The starting design is a 90-residue helical minibinder that lays its fourth helix across strands and loops of its target, a DUF2135 domain-containing protein from a Chloroflexota bacterium.

Target sequence: MFVFALAFIWLGQSDLLDEPPFGWTVLGSGDIQVTLSWDSTADLDLIVEDPFGERLWLGKRISGSGGELDVVAHDNCEDLGDTPVENTYWFPGSAPDGEYKVYVIYAADCEGTGTADYTVRIRKNNRTIEEISNSIVEDKEQFVTSFEWP

Starting binder: MPRLSIDEAVERAQALVMEIVAYAGSDSPEIDRLLDELYDVLKAGGVPDDVADAAVEFLRDLRYGWNDEVAYKAYRGLQKIEREVKARRQ

Backbone model:
Amino acid sequence: MFVFALAFIWLGQSDLLDEPPFGWTVLGSGDIQVTLSWDSTADLDLIVEDPFGERLWLGKRISGSGGELDVVAHDNCEDLGDTPVENTYWFPGSAPDGEYKVYVIYAADCEGTGTADYTVRIRKNNRTIEEISNSIVEDKEQFVTSFEWP
Amino acid sequence: MPRLSIDEAVERAQALVMEIVAYAGSDSPEIDRLLDELYDVLKAGGVPDDVADAAVEFLRDLRYGWNDEVAYKAYRGLQKIEREVKARRQ
Repeated sequence: MFVFALAFIWLGQSDLLDEPPFGWTVLGSGDIQVTLSWDSTADLDLIVEDPFGERLWLGKRISGSGGELDVVAHDNCEDLGDTPVENTYWFPGSAPDGEYKVYVIYAADCEGTGTADYTVRIRKNNRTIEEISNSIVEDKEQFVTSFEWP
Repeated sequence: MPRLSIDEAVERAQALVMEIVAYAGSDSPEIDRLLDELYDVLKAGGVPDDVADAAVEFLRDLRYGWNDEVAYKAYRGLQKIEREVKARRQ
């Protein structure tokens, strides 16, 4: 009787169960994890700027500070069936202290309506500290939020 | 330069943009060489002369202002050129 209850508690605490909103796409995690998800075929870009002012983006996916943009989707309007998610993280022990800034850019419409609703989730040490939902229109750049590490 | 698909041309052009960014803030003759190669790559991929000329001239005019934001715009601009070229072939 209690064995099944413990198994459910254990599964509920698994990092694997923290990923169902993004399908089974494996997302890097660590000191910091910033995840962008959206609801259309749009090509949205996640931009994370570290405390040194270095930005991680599609053409610079690994920073000198140890950050990595490991998951991108809908790049150049290709593979539009892929789960619309992008992820940037700093592996354990790598994140520099200071302020991080998060931006979203609507890079291309890709057979959409010119508008996308998105959510940015920020995790520190695998704990969600902030979740921001907003809308963005074609060709715009939005500042989403900033946060500190630690 | 041998003919390239537009996909190959844009991929190579994007790599050249990232090489140019690595020289940001320097007065290096390598920037001009990389821009000349970028032009050749776009032409090898079938980009019309006027489009290739405009793209390279724009990037050359920014030579002392190169940074990550300019690189991002160039990178995505090359993809827009690719989609336009593909659309004309339909």

All structures and binding outcomes here come from prediction rather than experiment.

The binder's A71, Y72 and Y75, joined by M18 from helix 1, gather around the target's W57. Binder R76 forms salt bridges with the target's D43, D45 and D75, and farther along helix 4, Q79, E82 and R83 meet the target loop around N76. Each round makes substitutions in the template, the best design so far.

## Round 1

How does D68E+A71D rate as a change to binding? Very harmful, the prediction says. In the template, binder D68 pairs with target K60 and binder A71 rests on target W57. The variant has no reliable placement. Pressing a carboxylate against tryptophan is a plausible cost, though lengthening residue 68 may also matter.

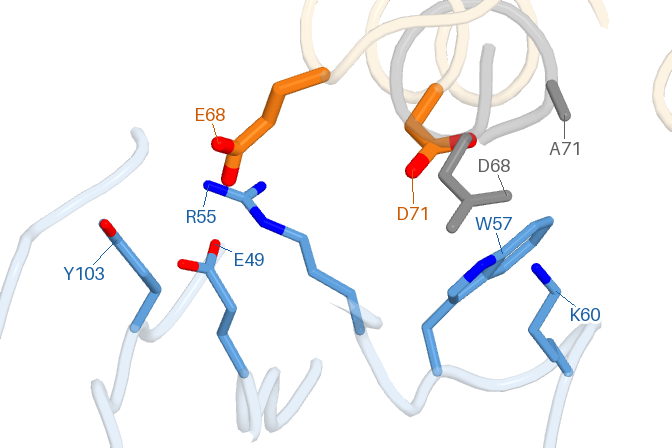
D68E+A71D laid onto the template's pose near target W57 and K60, with old side chains gray, new ones orange and target residues blue. Here and below, any dashes link polar atoms that lie close in one sampled model; the description keeps to bonds found in a majority of the models.

## Round 2

Is K80R+K86E better, worse or a tie? Worse, as modelled. Binder residue 80 keeps its salt bridge to target D139, while residue 86 loses its faint contact with target E78. An added acid near that glutamate may be unfavorable, but neither substitution is tested alone.

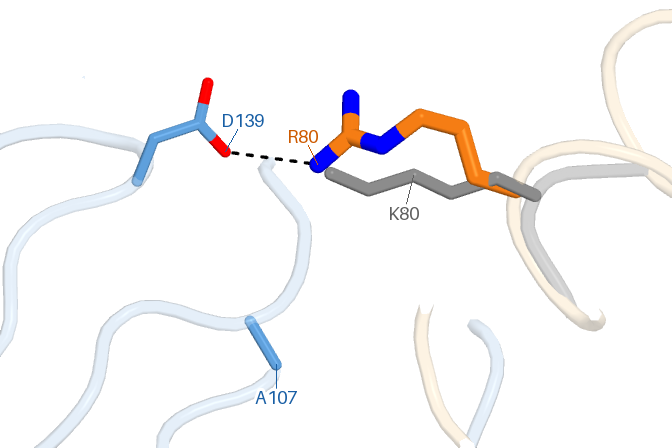
K80R beside target A107 and D139.

## Round 3

Would M18H+R76I bind any differently from the template? Yes, far more weakly, by prediction. Binder M18 leans on target W57, and binder R76 bridges to the target's aspartate cluster. No dependable pose emerges for the variant. Isoleucine cannot balance those negative charges, which probably contributes.

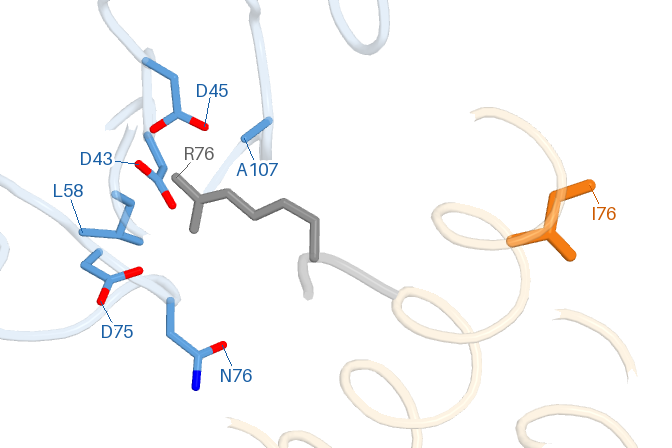
R76I laid onto the template's pose, facing target D43, D45 and D75.

## Round 4

What effect does Y75Q+K80P have on binding? A strongly negative one is predicted. The binder gives up the ring that covers target W57, L58 and G59 and the lysine that pairs with target D139, and its position becomes uncertain. Proline may also distort the helix that carries the interface.

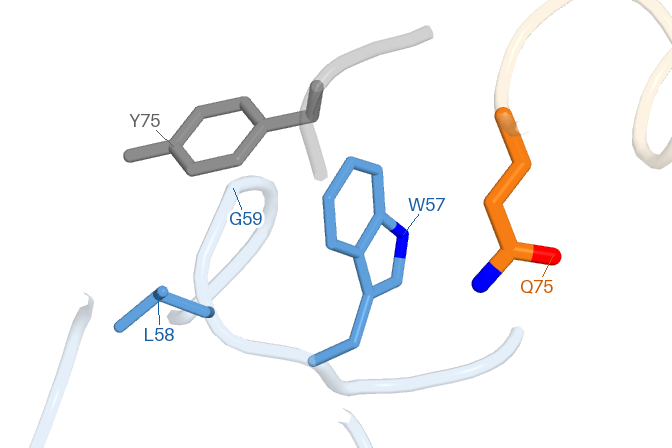
Y75Q overlaid on the template's pose beside target W57, L58 and G59.

## Round 5

Would you regret ordering L62Q+R76K? No, predicted binding improves, and this becomes the template. Binder K76 keeps arginine's salt bridges to target D43, D45 and D75, while residue 62, on helix 3, has no lasting target contact before or after. The bridge from binder K80 to target D139 disappears. Lysine may fit the acidic cluster more comfortably, but the contacts do not explain the gain.

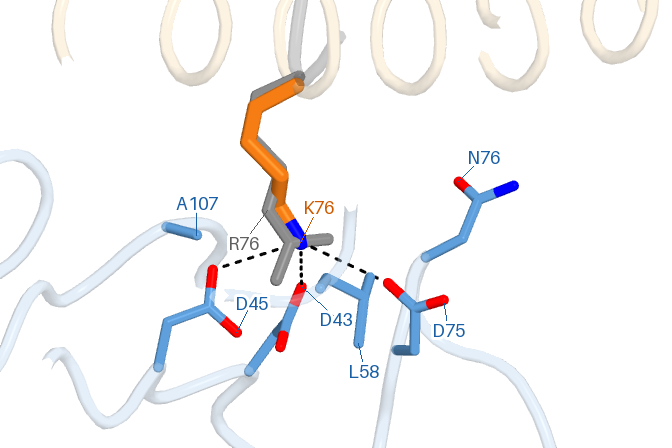
R76K among target D43, D45 and D75.

## Round 6

After Y72H+E82T, does the binder hold on more or less avidly? Much less avidly, in the model. Binder H72 keeps the hydrogen bond to target D45 but loses tyrosine's contact with target I47. Binder T82 only grazes target N76, where glutamate makes a hydrogen bond. Both replacements may be too short, and a new contact between binder E69 and target E141 does not compensate.

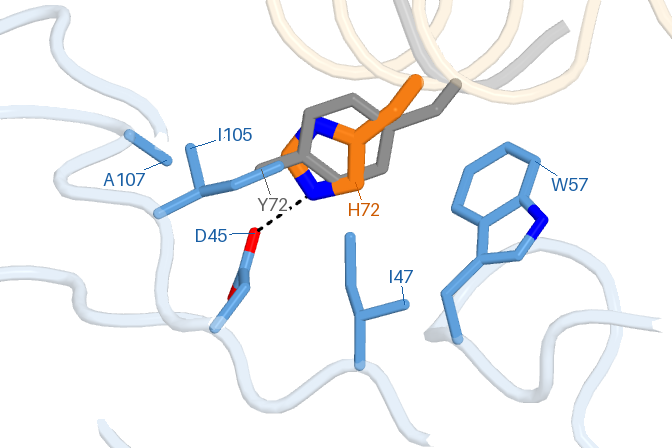
Y72H beside target D45, I47, W57 and I105.

## Round 7

How should K76R+E82I be rated for binding? Very harmful, going by the computation, which finds no convincing pose. Arginine at binder position 76 already reaches the target's aspartates in the starting design. Suspicion therefore leans toward isoleucine at 82, whose side chain cannot hydrogen-bond to target N76, although its effect is not isolated.

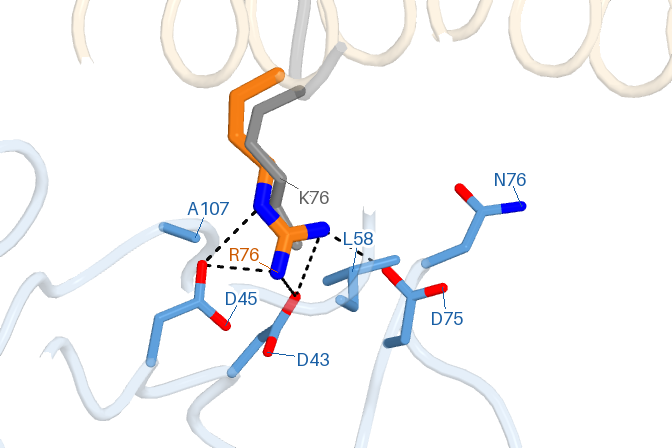
K76R near target D43, D45 and D75.

## Round 8

Which describes D68A+Y72G: better, worse or tie? Far worse, by prediction. Template D68 engages target R55 and K60, while template Y72 lies against target D45, I47, W57 and I105. Alanine and glycine leave little to fill either site, which may be why the variant cannot be placed with confidence.

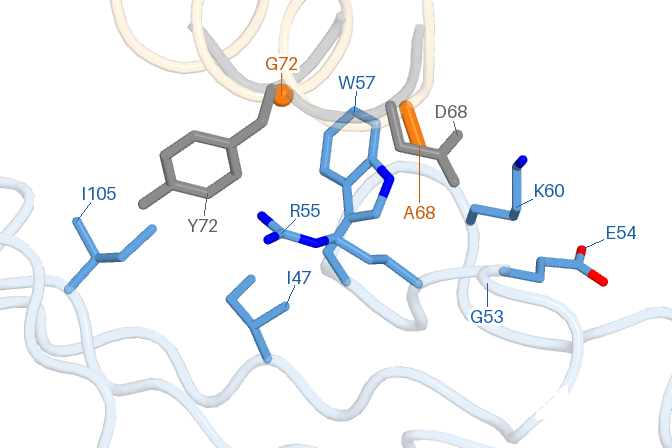
D68A+Y72G laid onto the template's pose near target I47, R55, W57 and K60.

## Round 9

Would Y75W+E82Q change how the binder holds the target? Yes, it is expected to bind more strongly, and both substitutions join the template. Binder W75 stays against target W57 and G59, though no longer L58. Binder Q82 keeps the hydrogen bond to target N76 without putting a negative charge beside target E78. Relief of that repulsion, the broader ring, or both could account for the gain.

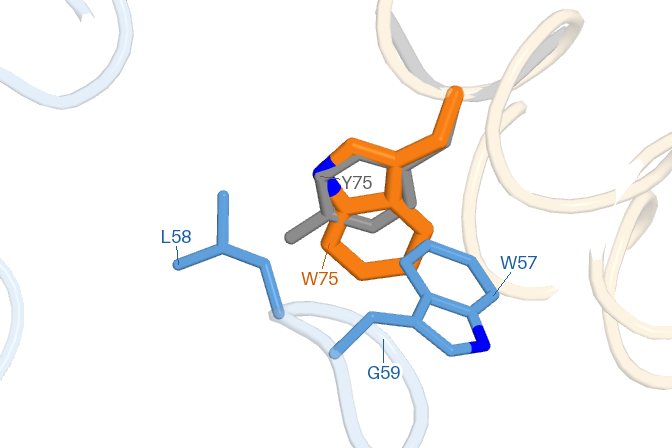
Y75W beside target W57, L58 and G59.

## Round 10

What is the effect of D68Y+Y72W on binding? Sharply negative, as computed. Binder Y68 lies against target I47, R55 and W57, but forfeits aspartate's salt bridge to K60 and hydrogen bond to the R55 backbone. Binder W72 still bonds to target D45, trading I47 for A107, and binder K86 gains a bridge to target E78. Extra aromatic bulk seems a poor exchange for the original fit.

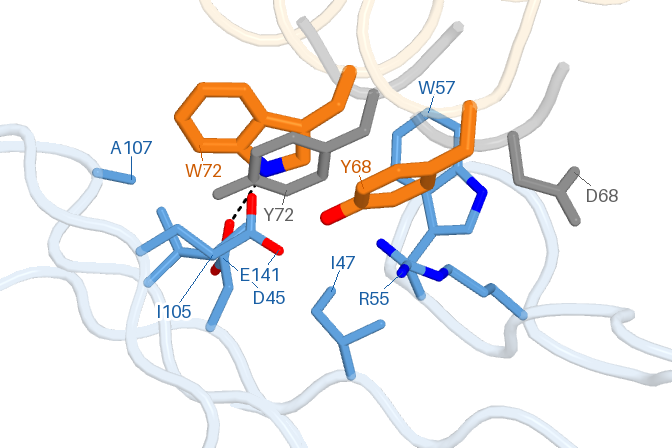
D68Y+Y72W among target D45, I47, R55, W57 and A107.

## Round 11

Is E69D+R83M an order you would regret? Probably, since predicted binding gets much worse, with no trustworthy pose. Binder residue 69, near target E141 in the template, remains acidic. Binder R83 hydrogen-bonds to target N76 and rests against C77, a polar role that methionine is unlikely to fill.

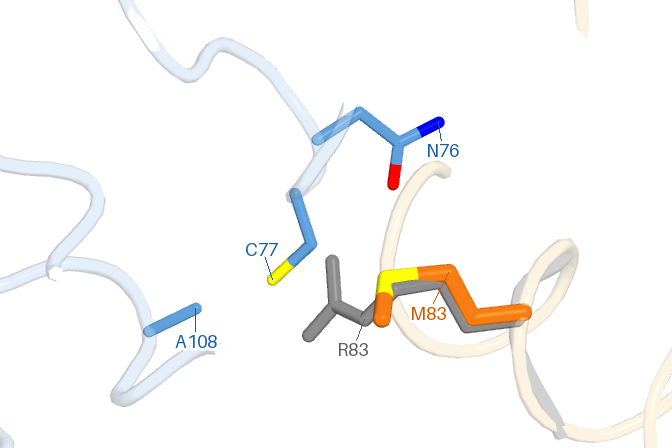
R83M overlaid on the template's pose near target N76 and C77.

## Round 12

Does Q79A+R83H bind more or less avidly? Far less avidly, the prediction suggests, and its placement is unresolved. Template Q79 and R83 hydrogen-bond to target D75 and N76, respectively. Alanine lacks a polar side chain and histidine lacks arginine's reach, so the hold on this loop plausibly loosens.

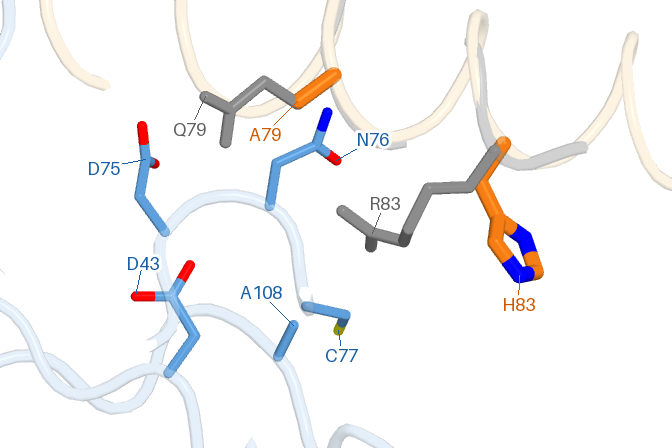
Q79A+R83H laid onto the template's pose beside target D75, N76 and C77.

## Round 13

How does A22S+L38M rate as a modification? Most likely neutral for predicted binding, so the template stays. These binder positions, on helices 1 and 2, make no consistent target contact in either form, which fits the lack of change.

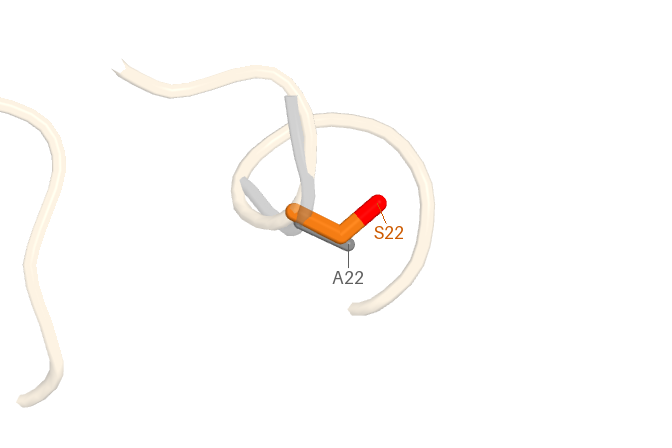
A22S, with no target residue near enough to draw.

## Round 14

Is K76S+K86I better than the template, worse or level? Much worse, as modelled, and without a settled pose. Binder K86 only brushes target E78, whereas binder K76 pairs with the target's aspartate cluster. Putting a short, uncharged serine at 76 looks like the greater cost.

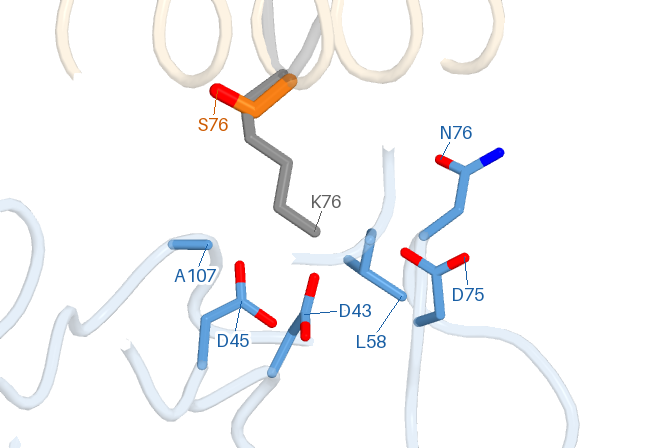
K76S laid onto the template's pose among target D43, D45 and D75.

## Round 15

Would K76N+K86R leave binding any different? Yes, it is predicted to be far weaker, with no reliable pose. Binder position 86 stays positive this time, while 76 again loses its charge. That strengthens the inference that the target's aspartates need a cation and that polarity alone is insufficient.

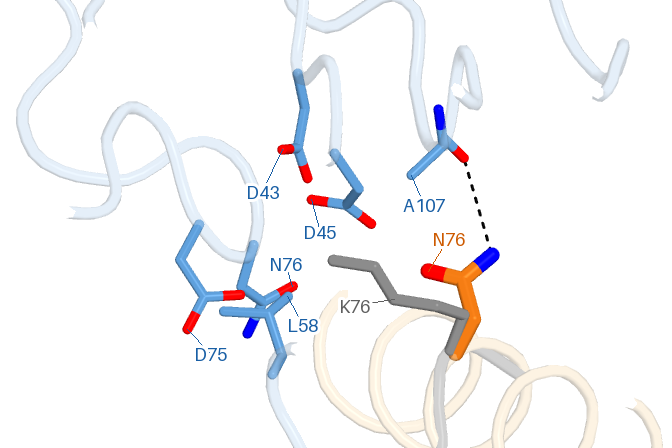
K76N near target D43, D45 and D75.

## Round 16

What effect on binding follows from Y72F+R83F? A very negative one, by computation. Phenylalanine keeps a ring at binder position 72 but lacks the hydroxyl to bond with target D45, and at 83 it cannot replace arginine's bond to target N76. The variant's pose is uncertain, and either loss could be responsible.

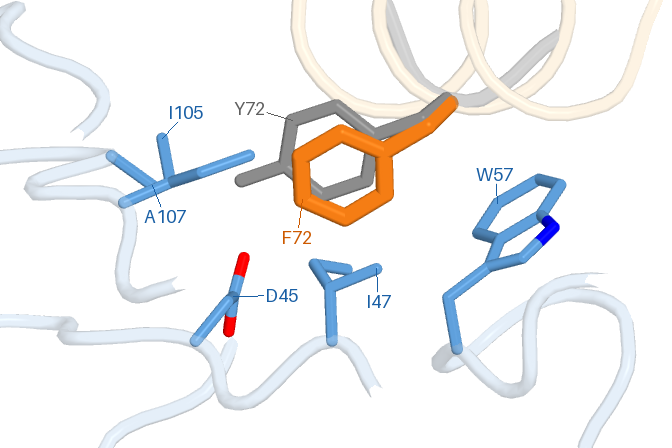
Y72F overlaid on the template's pose near target D45, I47 and W57.

## Round 17

Would ordering Y72Q+K76Y be cause for regret? Probably, as modelled binding falls steeply. Binder Y76 takes over much of the old Y72 site, bonding to target D45 and touching W57 and I105, while binder Q72 bonds to target R55. Binder K80 regains target D139, but the salt bridges at 76 vanish and binder R83 stops packing against target N76 and C77. A relocated tyrosine apparently cannot replace the ring and charge together.

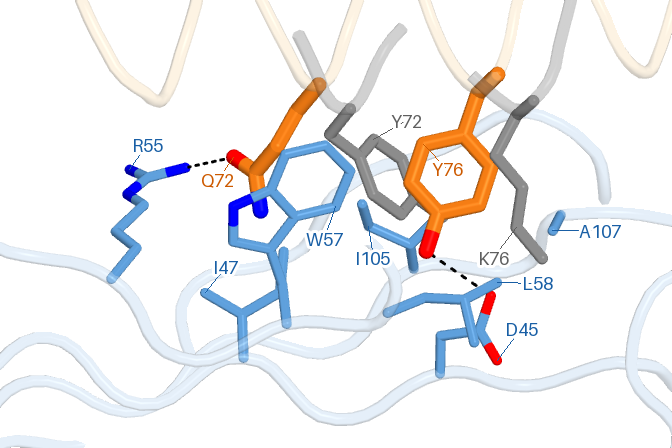
Y72Q+K76Y among target D45, R55, W57 and I105.

## Round 18

With A71G+Y72D, is binding more or less avid? Much less, the prediction indicates, and no clear pose is found. Both binder positions touch target W57 in the template. Glycine removes a methyl group and may loosen the helix, while aspartate would put a like charge near target D45 in place of the ring.

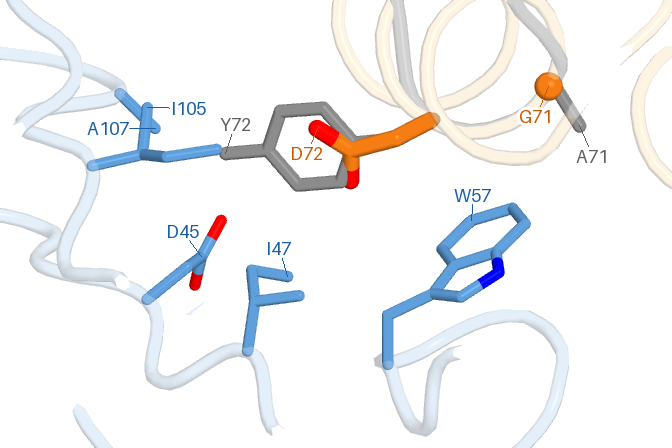
A71G+Y72D laid onto the template's pose near target D45, I47 and W57.

## Round 19

How would you rate E69V+R83K for binding? Very harmful, according to the prediction, with the binder's placement in doubt. Valine removes a binder acid near target E141, and lysine preserves the charge at binder position 83, so charge alone does not explain this. Arginine's broad tip may matter against target N76 and C77, or valine may suit the helix poorly.

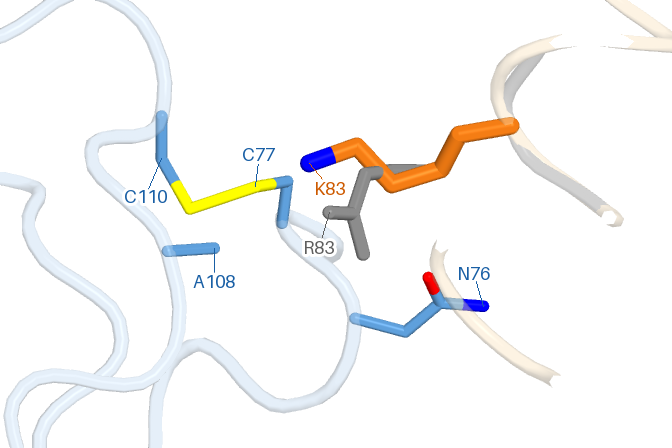
R83K overlaid on the template's pose beside target N76 and C77.

## What the target asks of a binder

The best design carries L62Q+R76K from round 5 and Y75W+E82Q from round 9. It is predicted to bind far better than the start, with a confidently modelled interface.

Final binder: MPRLSIDEAVERAQALVMEIVAYAGSDSPEIDRLLDELYDVLKAGGVPDDVADAAVEFLRDQRYGWNDEVAYKAWKGLQKIQREVKARRQ

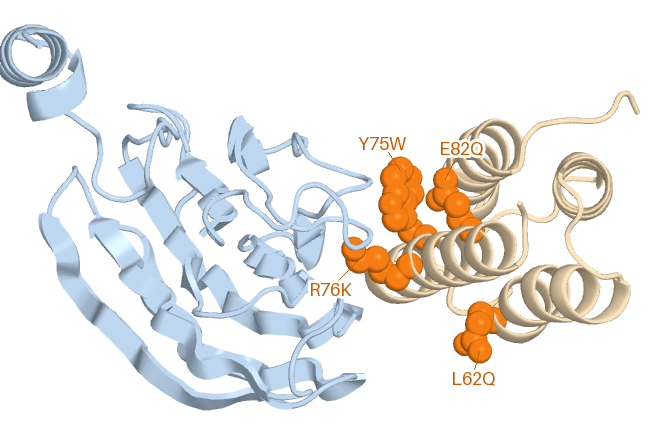
The final complex, with the target pale blue, the binder pale orange and side chains that differ from the start as orange spheres.

The predictions favor a helix that packs around target W57 and offers a positive charge to target D43, D45 and D75. On the binder, that means a small alanine at 71, tyrosine at 72 for both its ring and its hydroxyl, an aromatic residue at 75 and a cation at 76. The best design uses tryptophan and lysine for the last two, with M18 supporting from helix 1.

On either side of this center, the predictions favor specific polar partners: binder D68 for target R55 and K60, and binder Q79, Q82 and R83 for the target loop from D75 to C77. Glutamine at 82 offers a hydrogen bond without a like charge beside target E78.

They disfavor variants that neutralize binder position 76, replace Y72 or R83 even conservatively, set acids against target W57, or put glycine or proline into helix 4. Because the substitutions come in pairs, each single-position preference is an inference, best supported at binder positions 72, 76 and 83, where several variants agree.